Mutations in an antibody Fv directed at a gammaproteobacterial immunity protein

The starting design is a 238-residue antibody Fv that cannot be placed with confidence on its target, an immunity protein from Gammaproteobacteria. All structures and binding outcomes here are computed, and none comes from measurement.

Target sequence: MANMKEVIQNETLEDVLTVFALTSDYKQLDRLYTYSNFDVISSGELFAKYNELFHKGILEDKNGTVVKGTNWVAPKFVTDKKYGF

Starting design: VH: EVQLLESGGGLVQPGGSLRLSCAASGFTFDDDLMSWVRQAPGKGLEWVSSILEPQNKIYYADSVKGRFTISRDNSKNTLYLQMNSLRAEDTAVYYCARLGLYFSDTPNDDEVWGQGTTVTVSS VL: QAVLTQPASLSASPGASASLTCTLRSGIDVGNHIIYWYQQKPGSPPQYLLRYAPDLIKQQGSGVPSRFSGSKDASANAGILLISGLQSEDEADYYCMIGHKNKGVFGGGTKLTVL

This is the structural model for those sequences.
């Protein structure tokens, strides 16, 4: 089971969303940040960055499911296997 | 059945202090974002302060920072606003509210507003 | 410059529609914010109506009629509250709100008169 709190605290918002928006819906991400780094919520950055990743083609909505977009690239913490995944 | 009830308003001279209270019933404070919002006579709404315990996140409007202190006592299910160095511009009805300043991950959370308590700052 | 700008007043006839705008300051993109809307009648606290963020988030307050709806106009950098089928009880002050830089920010409010 991945330690989401550790990842959220150590990695950029963009990199976290690039990976975890594929397996967690927006409400789950909002809740995780609410309890781990509320400043991301209160600043409006979570929603703004989430929308930006769709606009950039990093994420895509396919019939209500979030999938990798054509511009998706694995963040470094994934390619380095920093958290064992 | 969910209610917020403010108290502690009154008439005070400039430079004085007041402490506002907001008692919650029908729900208990947990990870709720609790807020104070004020409305000067004949004017619009102005957000004043919010608190999110247990992360120790407290936010203030620039107009009150350094003079007002938000706090809460979960054992009494009560939100507070300590107001110091009061000015005429602080004259308003003060509302206690459970606000959603962002998309809430808590299902079924409608906002809850109290009836307000009036603060008048006048010589 | 105000973060949110609303027209001070708006009049419309019963049965018509009213479109209340909430314009964000230049440099703040409406596409990146959830827009909250409130109704306030004289002598009463504000009442939450709805929040709107297109594409992902639409939520209406409990007991708010479906004739109230939210939208955004990206070309005008504005949130919009649409009230269709206006009734006399819709006469009220209407406020928009966003979260911005760790603060809540209200618009100045629009007084809607139903003639």
């Amino acid at each position: 089971m991945a330690n989401m709190k550790e990842v959220i605290q150590n990695e950029t918002l963009e990199d976290v969303l690039t990976v975890f928006a594929l397996t967690s819906d927006y409400k789950q991400l909002d809740r995780l940040y609410t309890y781990s780094n509320f400043d991301v919520i209160s600043s409006g950055e979570l929603f703004a960055k989430y929308n930006e990743l769709f606009h950039k083609g990093i994420l895509e909505d396919k019939n209500g499911t979030v999938v990798k977009g054509t511009n998706w690239v694995a963040p470094k913490f994934v390619t380095d296997k920093k958290y064992g995944f | 059945e969910v209610q917020l009830l403010e108290s502690g308003g009154g008439l005070v001279q400039p430079g004085g202090s007041l402490r506002l209270s907001c008692a919650a019933s029908g729900f208990t404070f947990d990870d709720d974002l609790m807020s104070w919002v004020r409305q000067a006579p004949g004017k619009g709404l102005e957000w004043v302060s919010s608190i999110l315990e247990p992360q120790n996140k407290i936010y203030y409007a620039d107009s009150v920072k350094g003079r007002f202190t938000i706090s809460r006592d979960n054992s009494k299910n009560t939100l507070y606003l300590q107001m110091n160095s009061l000015r005429a511009e602080d004259t308003a009805v003060y509302y206690c509210a459970r606000l959603g300043l962002y998309f809430s991950d808590t299902p079924n959370d409608d906002e809850v507003w109290g009836q307000g308590t009036t603060v008048t700052v006048s010589s | 410059q105000a973060v949110l700008t609303q027209p001070a007043s708006l009049s419309a006839s019963p049965g018509a529609s009213a479109s209340l705008t909430c314009t964000l300051r230049s440099g703040i993109d409406v596409g990146n914010h959830i827009i909250y809307w409130y109704q306030q009648k004289p002598g009463s606290p504000p009442q939450y109506l709805l929040r709107y963020a297109p594409d992902l988030i639409k939520q209406q307050g409990s007991g708010v009629p479906s004739r109230f709806s939210g939208s955004k106009d990206a070309s005008a950098n504005a949130g919009i509250l649409l009230i269709s089928g206006l009734q006399s009880e819709d006469e009220a002050d209407y406020y928009c709100m966003i979260g911005h830089k760790n603060k809540g920010v209200f618009g100045g409010g629009t007084k809607l008169t139903v003639l």

The prefixes H: and L: mark the binder's heavy and light chains, and unprefixed residues belong to the target. Numbering is sequential along each chain rather than by an antibody scheme. Each variant is made from, and compared with, the best design so far, called the working design.

(1) The H:Leu52→Phe variant's predicted affinity for the target increases. The Fv now takes a defined position, with this CDR-H2 phenylalanine against Thr34, Tyr35 and Phe38. A flat ring probably suits this aromatic, helical patch better than a branched leucine does. The mutation is kept.

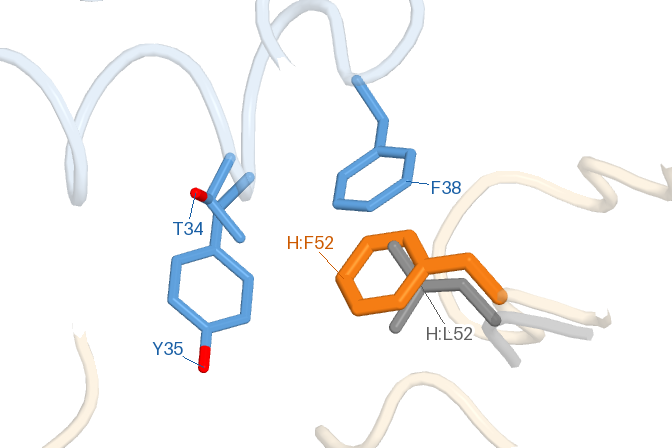
H:Leu52→Phe is shown with the old side chain in gray, the new one in orange, and target residues Thr34, Tyr35 and Phe38 in blue. Here and below, any dashes link polar atoms that lie close in one sampled model; the description keeps to bonds found in a majority of the models.

(2) When L:Asn32→Asp/L:Ile57→Leu is put into the binder, predicted affinity roughly holds. In CDR-L1, aspartate rests on Ala48 as asparagine does. In CDR-L2, leucine retains Tyr26 and adds Phe47, which L:Pro54 also reaches, while L:Leu56 leaves Tyr26, Phe47 and Tyr50. Gains and losses appear to cancel, and neither mutation is kept.

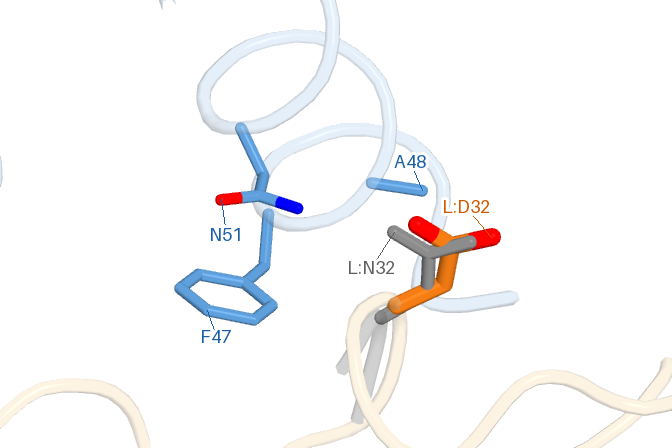
L:Asn32→Asp is shown with target residues Phe47, Ala48 and Asn51.

(3) Carrying L:Ile34→Met/L:Asn102→Ile, the binder is expected to attach less firmly. CDR-L1 position 34 trades Phe47 for Tyr26. In CDR-L3, asparagine hydrogen-bonds to Ser42 and the Ser43 backbone, whereas isoleucine only leans on Ser43. Either change could be responsible, and both are dropped.

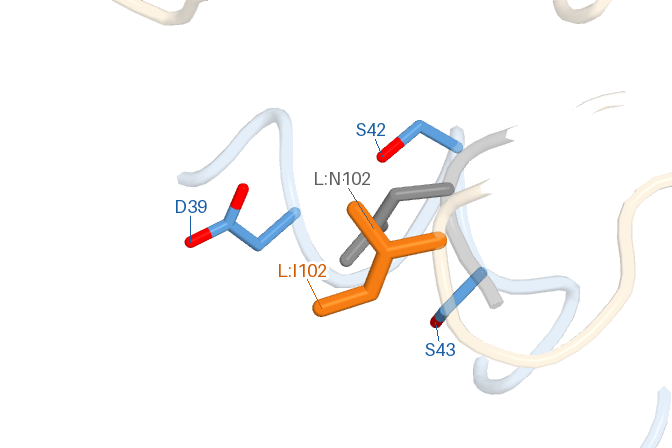
L:Asn102→Ile is shown with target residues Asp39, Ser42 and Ser43.

(4) If L:Ile34→Leu is introduced, modelled binding stays about the same. Leucine meets Phe47 as its isomer does. Nearby packing of L:Leu56 on Tyr26 and of L:Asn102 on Ser42 is lost at no evident cost. The working design retains isoleucine.

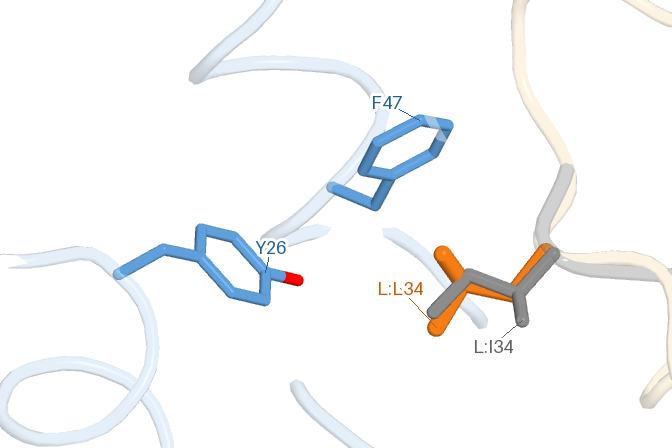
L:Ile34→Leu is shown with target residues Tyr26 and Phe47.

(5) H:Phe52→Met/H:Leu101→Ile makes the binder stick less tightly in the prediction. The Fv no longer has a reliable placement. Removing the ring that meets Thr34, Tyr35 and Phe38 is a plausible cause, since H:Leu101 in CDR-H3 only grazes Ile41, but the two effects cannot be separated. The pair is discarded.

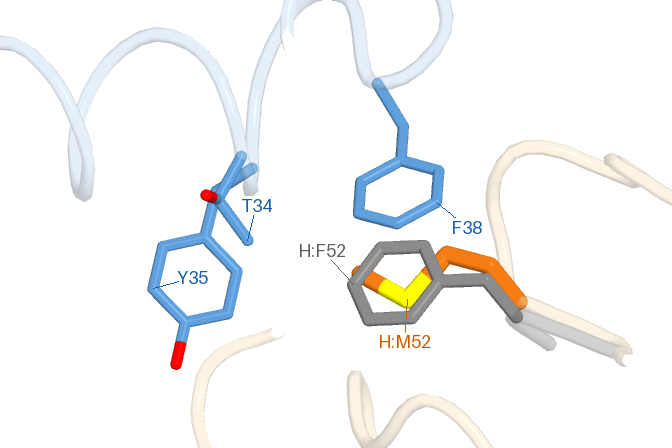
H:Phe52→Met is shown with target residues Thr34, Tyr35 and Phe38.

(6) The H:Gln55→Asn/L:Ala53→Tyr variant's computed affinity decreases sharply, and its placement becomes uncertain. In the working design, the CDR-H2 glutamine hydrogen-bonds to the backbone of Tyr35 and Phe38, and the CDR-L2 alanine lies against Phe47. Asparagine may be too short, tyrosine too bulky, or both. Neither is kept.

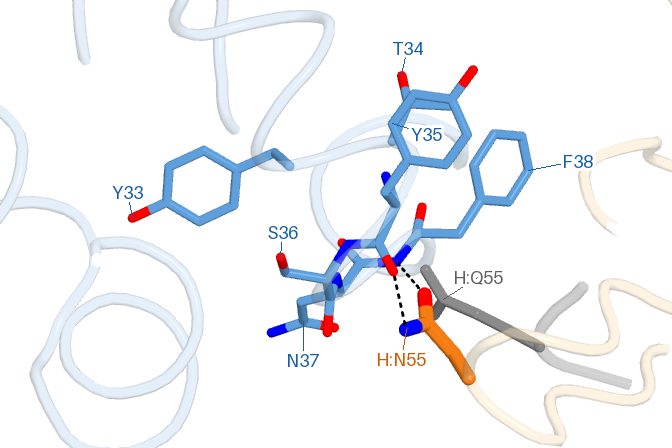
H:Gln55→Asn is shown with the target stretch from Tyr33 to Phe38.

(7) When L:Lys103→Gly is put into CDR-L3, predicted affinity rises. Lysine has no lasting contact with the target, whereas glycine forms a main-chain hydrogen bond with the Ser42 backbone, perhaps because it lets the loop bend more freely. H:Tyr102 loses Ile41, and L:Asn102 gives up packing and a hydrogen bond at Ser42. The variant becomes the working design.

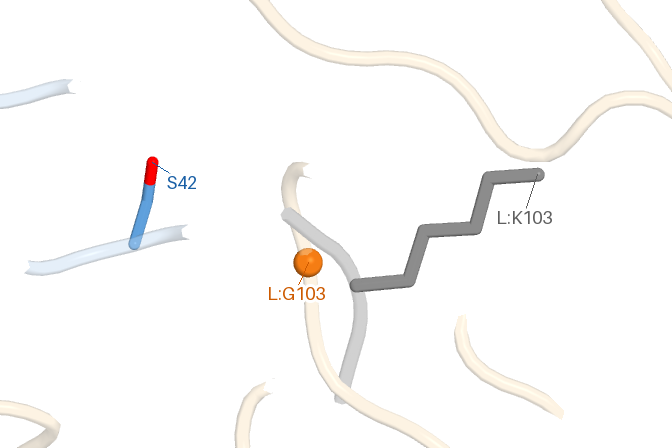
L:Lys103→Gly is shown with target residue Ser42.

(8) Carrying H:Asp105→Leu/L:Leu56→Asp, the binder is predicted to attach less firmly. CDR-H3 exchanges a salt bridge with Arg31 for packing against Tyr26. In CDR-L2, aspartate fails to replace leucine's contacts with Tyr26, Phe47 and Tyr50, a surface likely to disfavor a negative charge. Hydrogen bonds from L:Asn32 to Asn51 and from L:Gly103 to Ser42 also disappear. The pair is dropped.

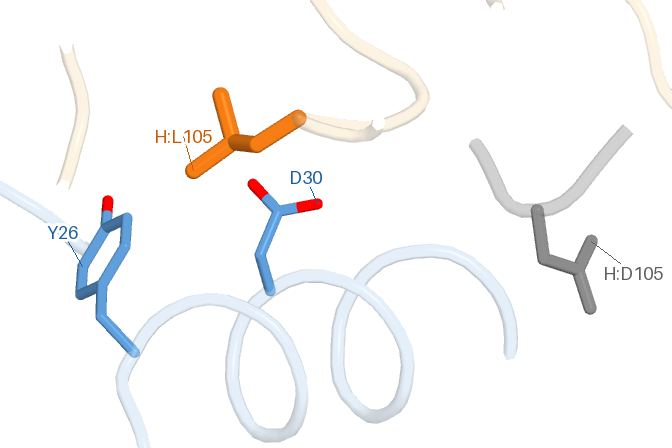
H:Asp105→Leu is shown with target residues Tyr26 and Asp30, the old binder laid onto the new pose.

(9) If L:Pro54→Asn is introduced into CDR-L2, modelled binding improves greatly. The contacts do not explain this: proline sits against Phe47, asparagine hardly reaches it, and H:Asp31 and H:Gln55 lose a hydrogen bond and packing, respectively, at Tyr35. Relief of proline's backbone constraint is one possibility. The mutation is carried forward.

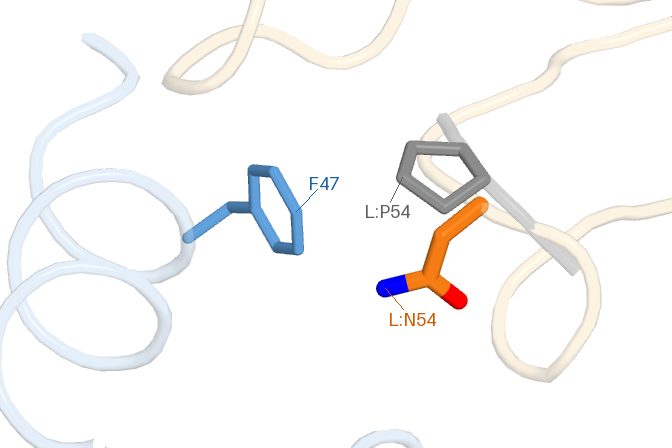
L:Pro54→Asn is shown with target residue Phe47.

(10) H:Leu101→Val loosens the binder's predicted hold on the target. Leucine only brushes Ile41 and Ser42, while valine settles against Phe38 and H:Tyr102 loses its contact with that ring. The shorter, β-branched side chain may seat CDR-H3 less well. Leucine stays.

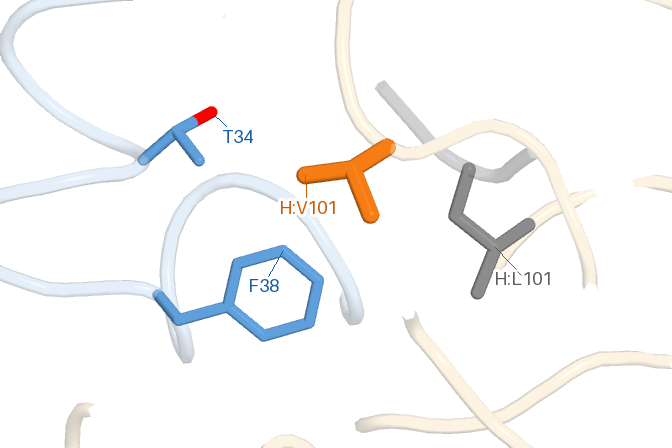
H:Leu101→Val is shown with target residues Thr34 and Phe38, the old binder laid onto the new pose.

(11) The H:Asp109→Arg/L:Gly31→Lys variant's predicted affinity is essentially maintained. CDR-H3 position 109 has no persistent target contact with either charge. CDR-L1 position 31 hydrogen-bonds to Asn51 through its backbone, which lysine supplies as well as glycine. The working design is unchanged.

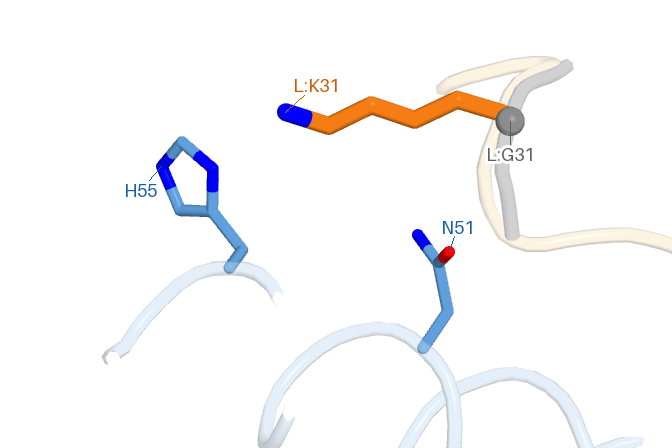
L:Gly31→Lys is shown with target residues Asn51 and His55.

(12) When L:Gly99→His/L:His100→Gln is put into CDR-L3, computed affinity rises. Before and after, both positions merely skim the surface around Ser42 and Ser43, with the new histidine also brushing Ile41. Meanwhile H:Tyr102 gains Asp30 and loses Phe38. The benefit may be indirect and cannot be assigned to either mutation. Both are kept.

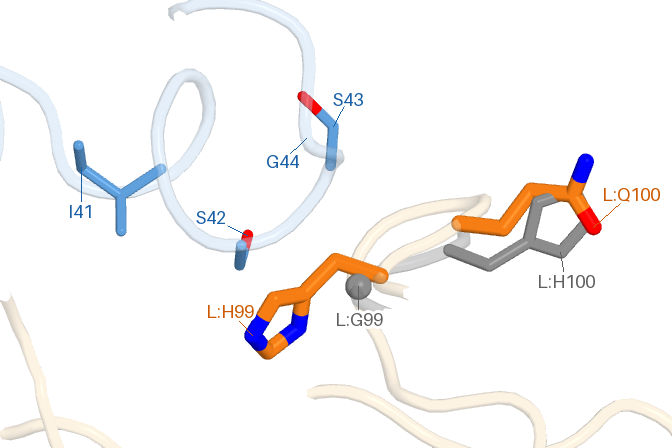
L:Gly99→His/L:His100→Gln is shown with target residues Ile41, Ser42, Ser43 and Gly44.

(13) Carrying L:Asn54→Tyr, the binder is expected to attach about as firmly. Tyrosine restores the packing on Phe47 that asparagine largely lacks, to no clear advantage. This suggests that the earlier gain here owes more to removing proline than to the particular replacement. Asparagine stays.

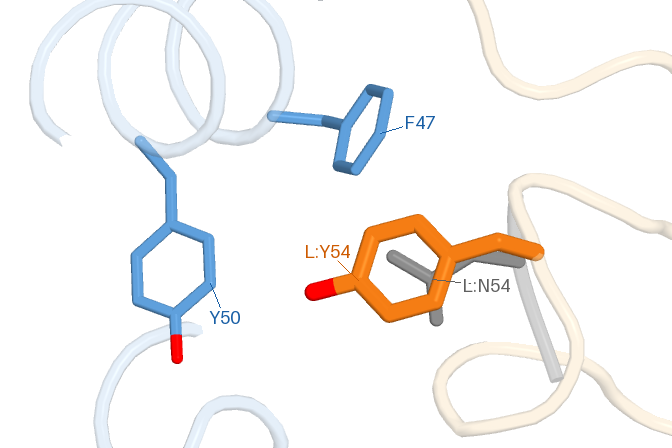
L:Asn54→Tyr is shown with target residues Phe47 and Tyr50.

(14) If H:Leu101→Gly is introduced, modelled binding weakens. In the current working design, leucine lies against Thr34 and Phe38, and glycine holds no contact in its place. Together with the valine result, this suggests that the site needs a nonpolar side chain of leucine's reach. The mutation is rejected.

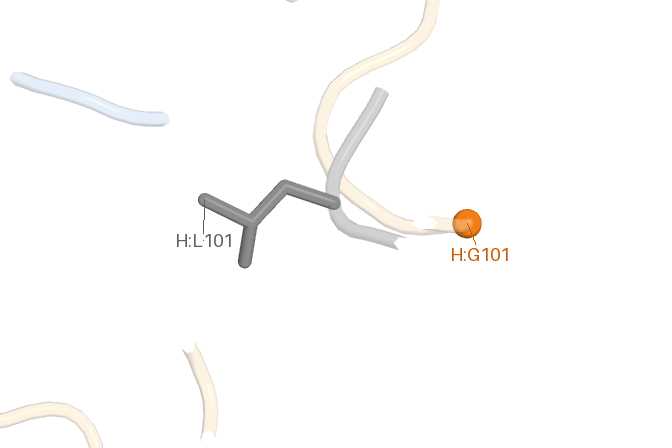
H:Leu101→Gly is shown with the old binder laid onto the new pose and no target residue near enough to draw.

(15) L:His99→Arg/L:Gln100→His leaves the binder sticking much as before in the prediction. Arginine turns glancing contacts with Ile41 and Ser42 into packing, while position 100 still only skims Ser42 and Ser43. The closer contact brings no net benefit, and the pair is not adopted.

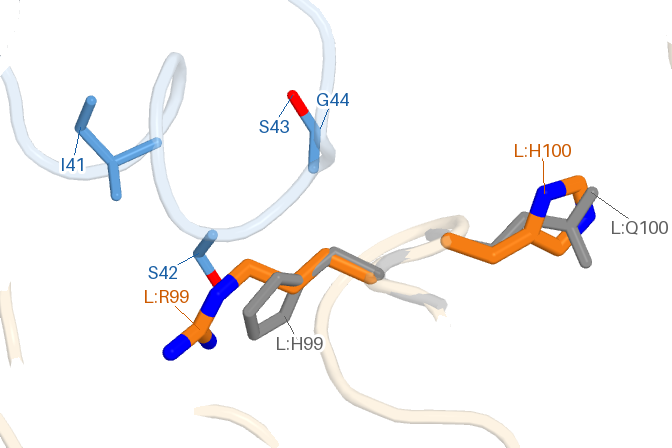
L:His99→Arg/L:Gln100→His is shown with target residues Ile41, Ser42, Ser43 and Gly44.

(16) The L:Gly31→Arg variant's computed affinity is about unchanged. As with lysine, the backbone hydrogen bond to Asn51 persists, so the side chain seems to matter little. Glycine is retained.

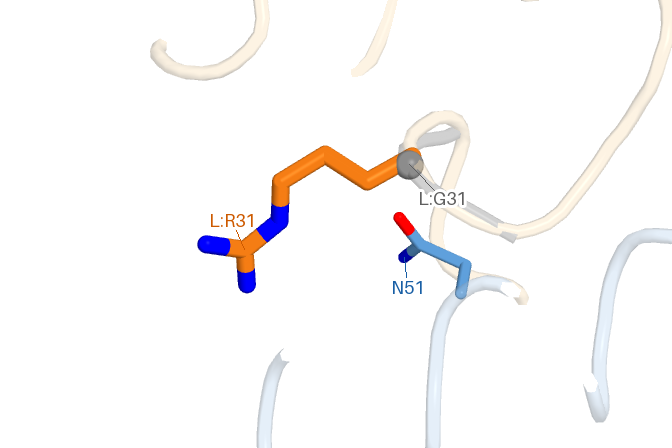
L:Gly31→Arg is shown with target residue Asn51.

(17) When H:Tyr59→Trp/H:Tyr102→His is put into the binder, predicted affinity falls. In CDR-H2, tryptophan still covers Phe38 and Ser42 but lacks tyrosine's hydrogen bonds to Asp39 and Ser42. In CDR-H3, histidine keeps Asp30 but loses packing on Thr34 and Tyr35 and the hydrogen bond to Tyr35. Either missing hydroxyl may contribute, and both tyrosines stay.

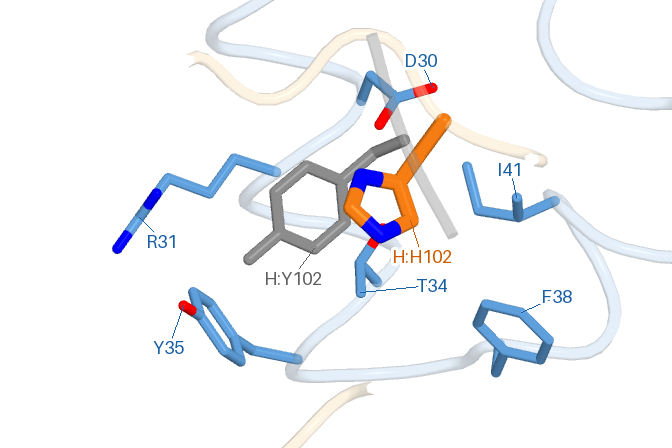
H:Tyr102→His is shown with target residues including Asp30, Thr34, Tyr35 and Phe38.

The best design overall is variant 12, which carries H:Leu52→Phe/L:Pro54→Asn/L:Gly99→His/L:His100→Gln/L:Lys103→Gly. It is predicted to bind far better than the starting design, through a confidently modelled interface.

Final design: VH: EVQLLESGGGLVQPGGSLRLSCAASGFTFDDDLMSWVRQAPGKGLEWVSSIFEPQNKIYYADSVKGRFTISRDNSKNTLYLQMNSLRAEDTAVYYCARLGLYFSDTPNDDEVWGQGTTVTVSS VL: QAVLTQPASLSASPGASASLTCTLRSGIDVGNHIIYWYQQKPGSPPQYLLRYANDLIKQQGSGVPSRFSGSKDASANAGILLISGLQSEDEADYYCMIHQKNGGVFGGGTKLTVL

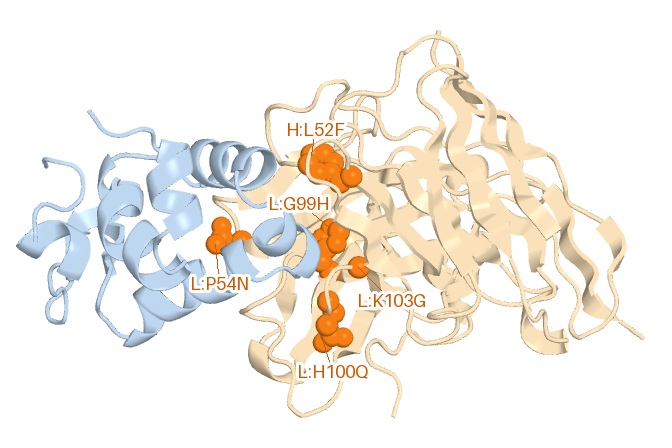
The final complex is shown with the target in pale blue, the binder in pale orange, and side chains that differ from the start as orange spheres.

The predictions favor a binder that covers Thr34, Tyr35 and Phe38 with aromatic and sizeable nonpolar side chains, here H:Phe52, H:Leu33, H:Leu101 and H:Tyr102. Polar groups border this core: H:Gln55 reaches the target backbone, H:Tyr59 hydrogen-bonds to Asp39 and Ser42, and H:Lys57 forms a salt bridge with Asp39. A second aromatic patch, comprising Tyr26, Phe47 and Tyr50, takes nonpolar partners in L:Ile34, L:Ala53, L:Ile57 and H:Phe103. The backbone appears to matter too, with glycine favored over lysine at L:103, beside Ser42, and asparagine or tyrosine over proline at L:54. Position L:31 meets Asn51 through its main chain and tolerates long basic residues.

The predictions disfavor shortening H:Leu101. On the weaker evidence of paired mutations, they also argue against removing the ring at H:52, shortening H:Gln55, enlarging L:Ala53, replacing H:Tyr59 or H:Tyr102, placing an acid at L:56 or methionine at L:34, and making H:Asp105 or L:Asn102 nonpolar.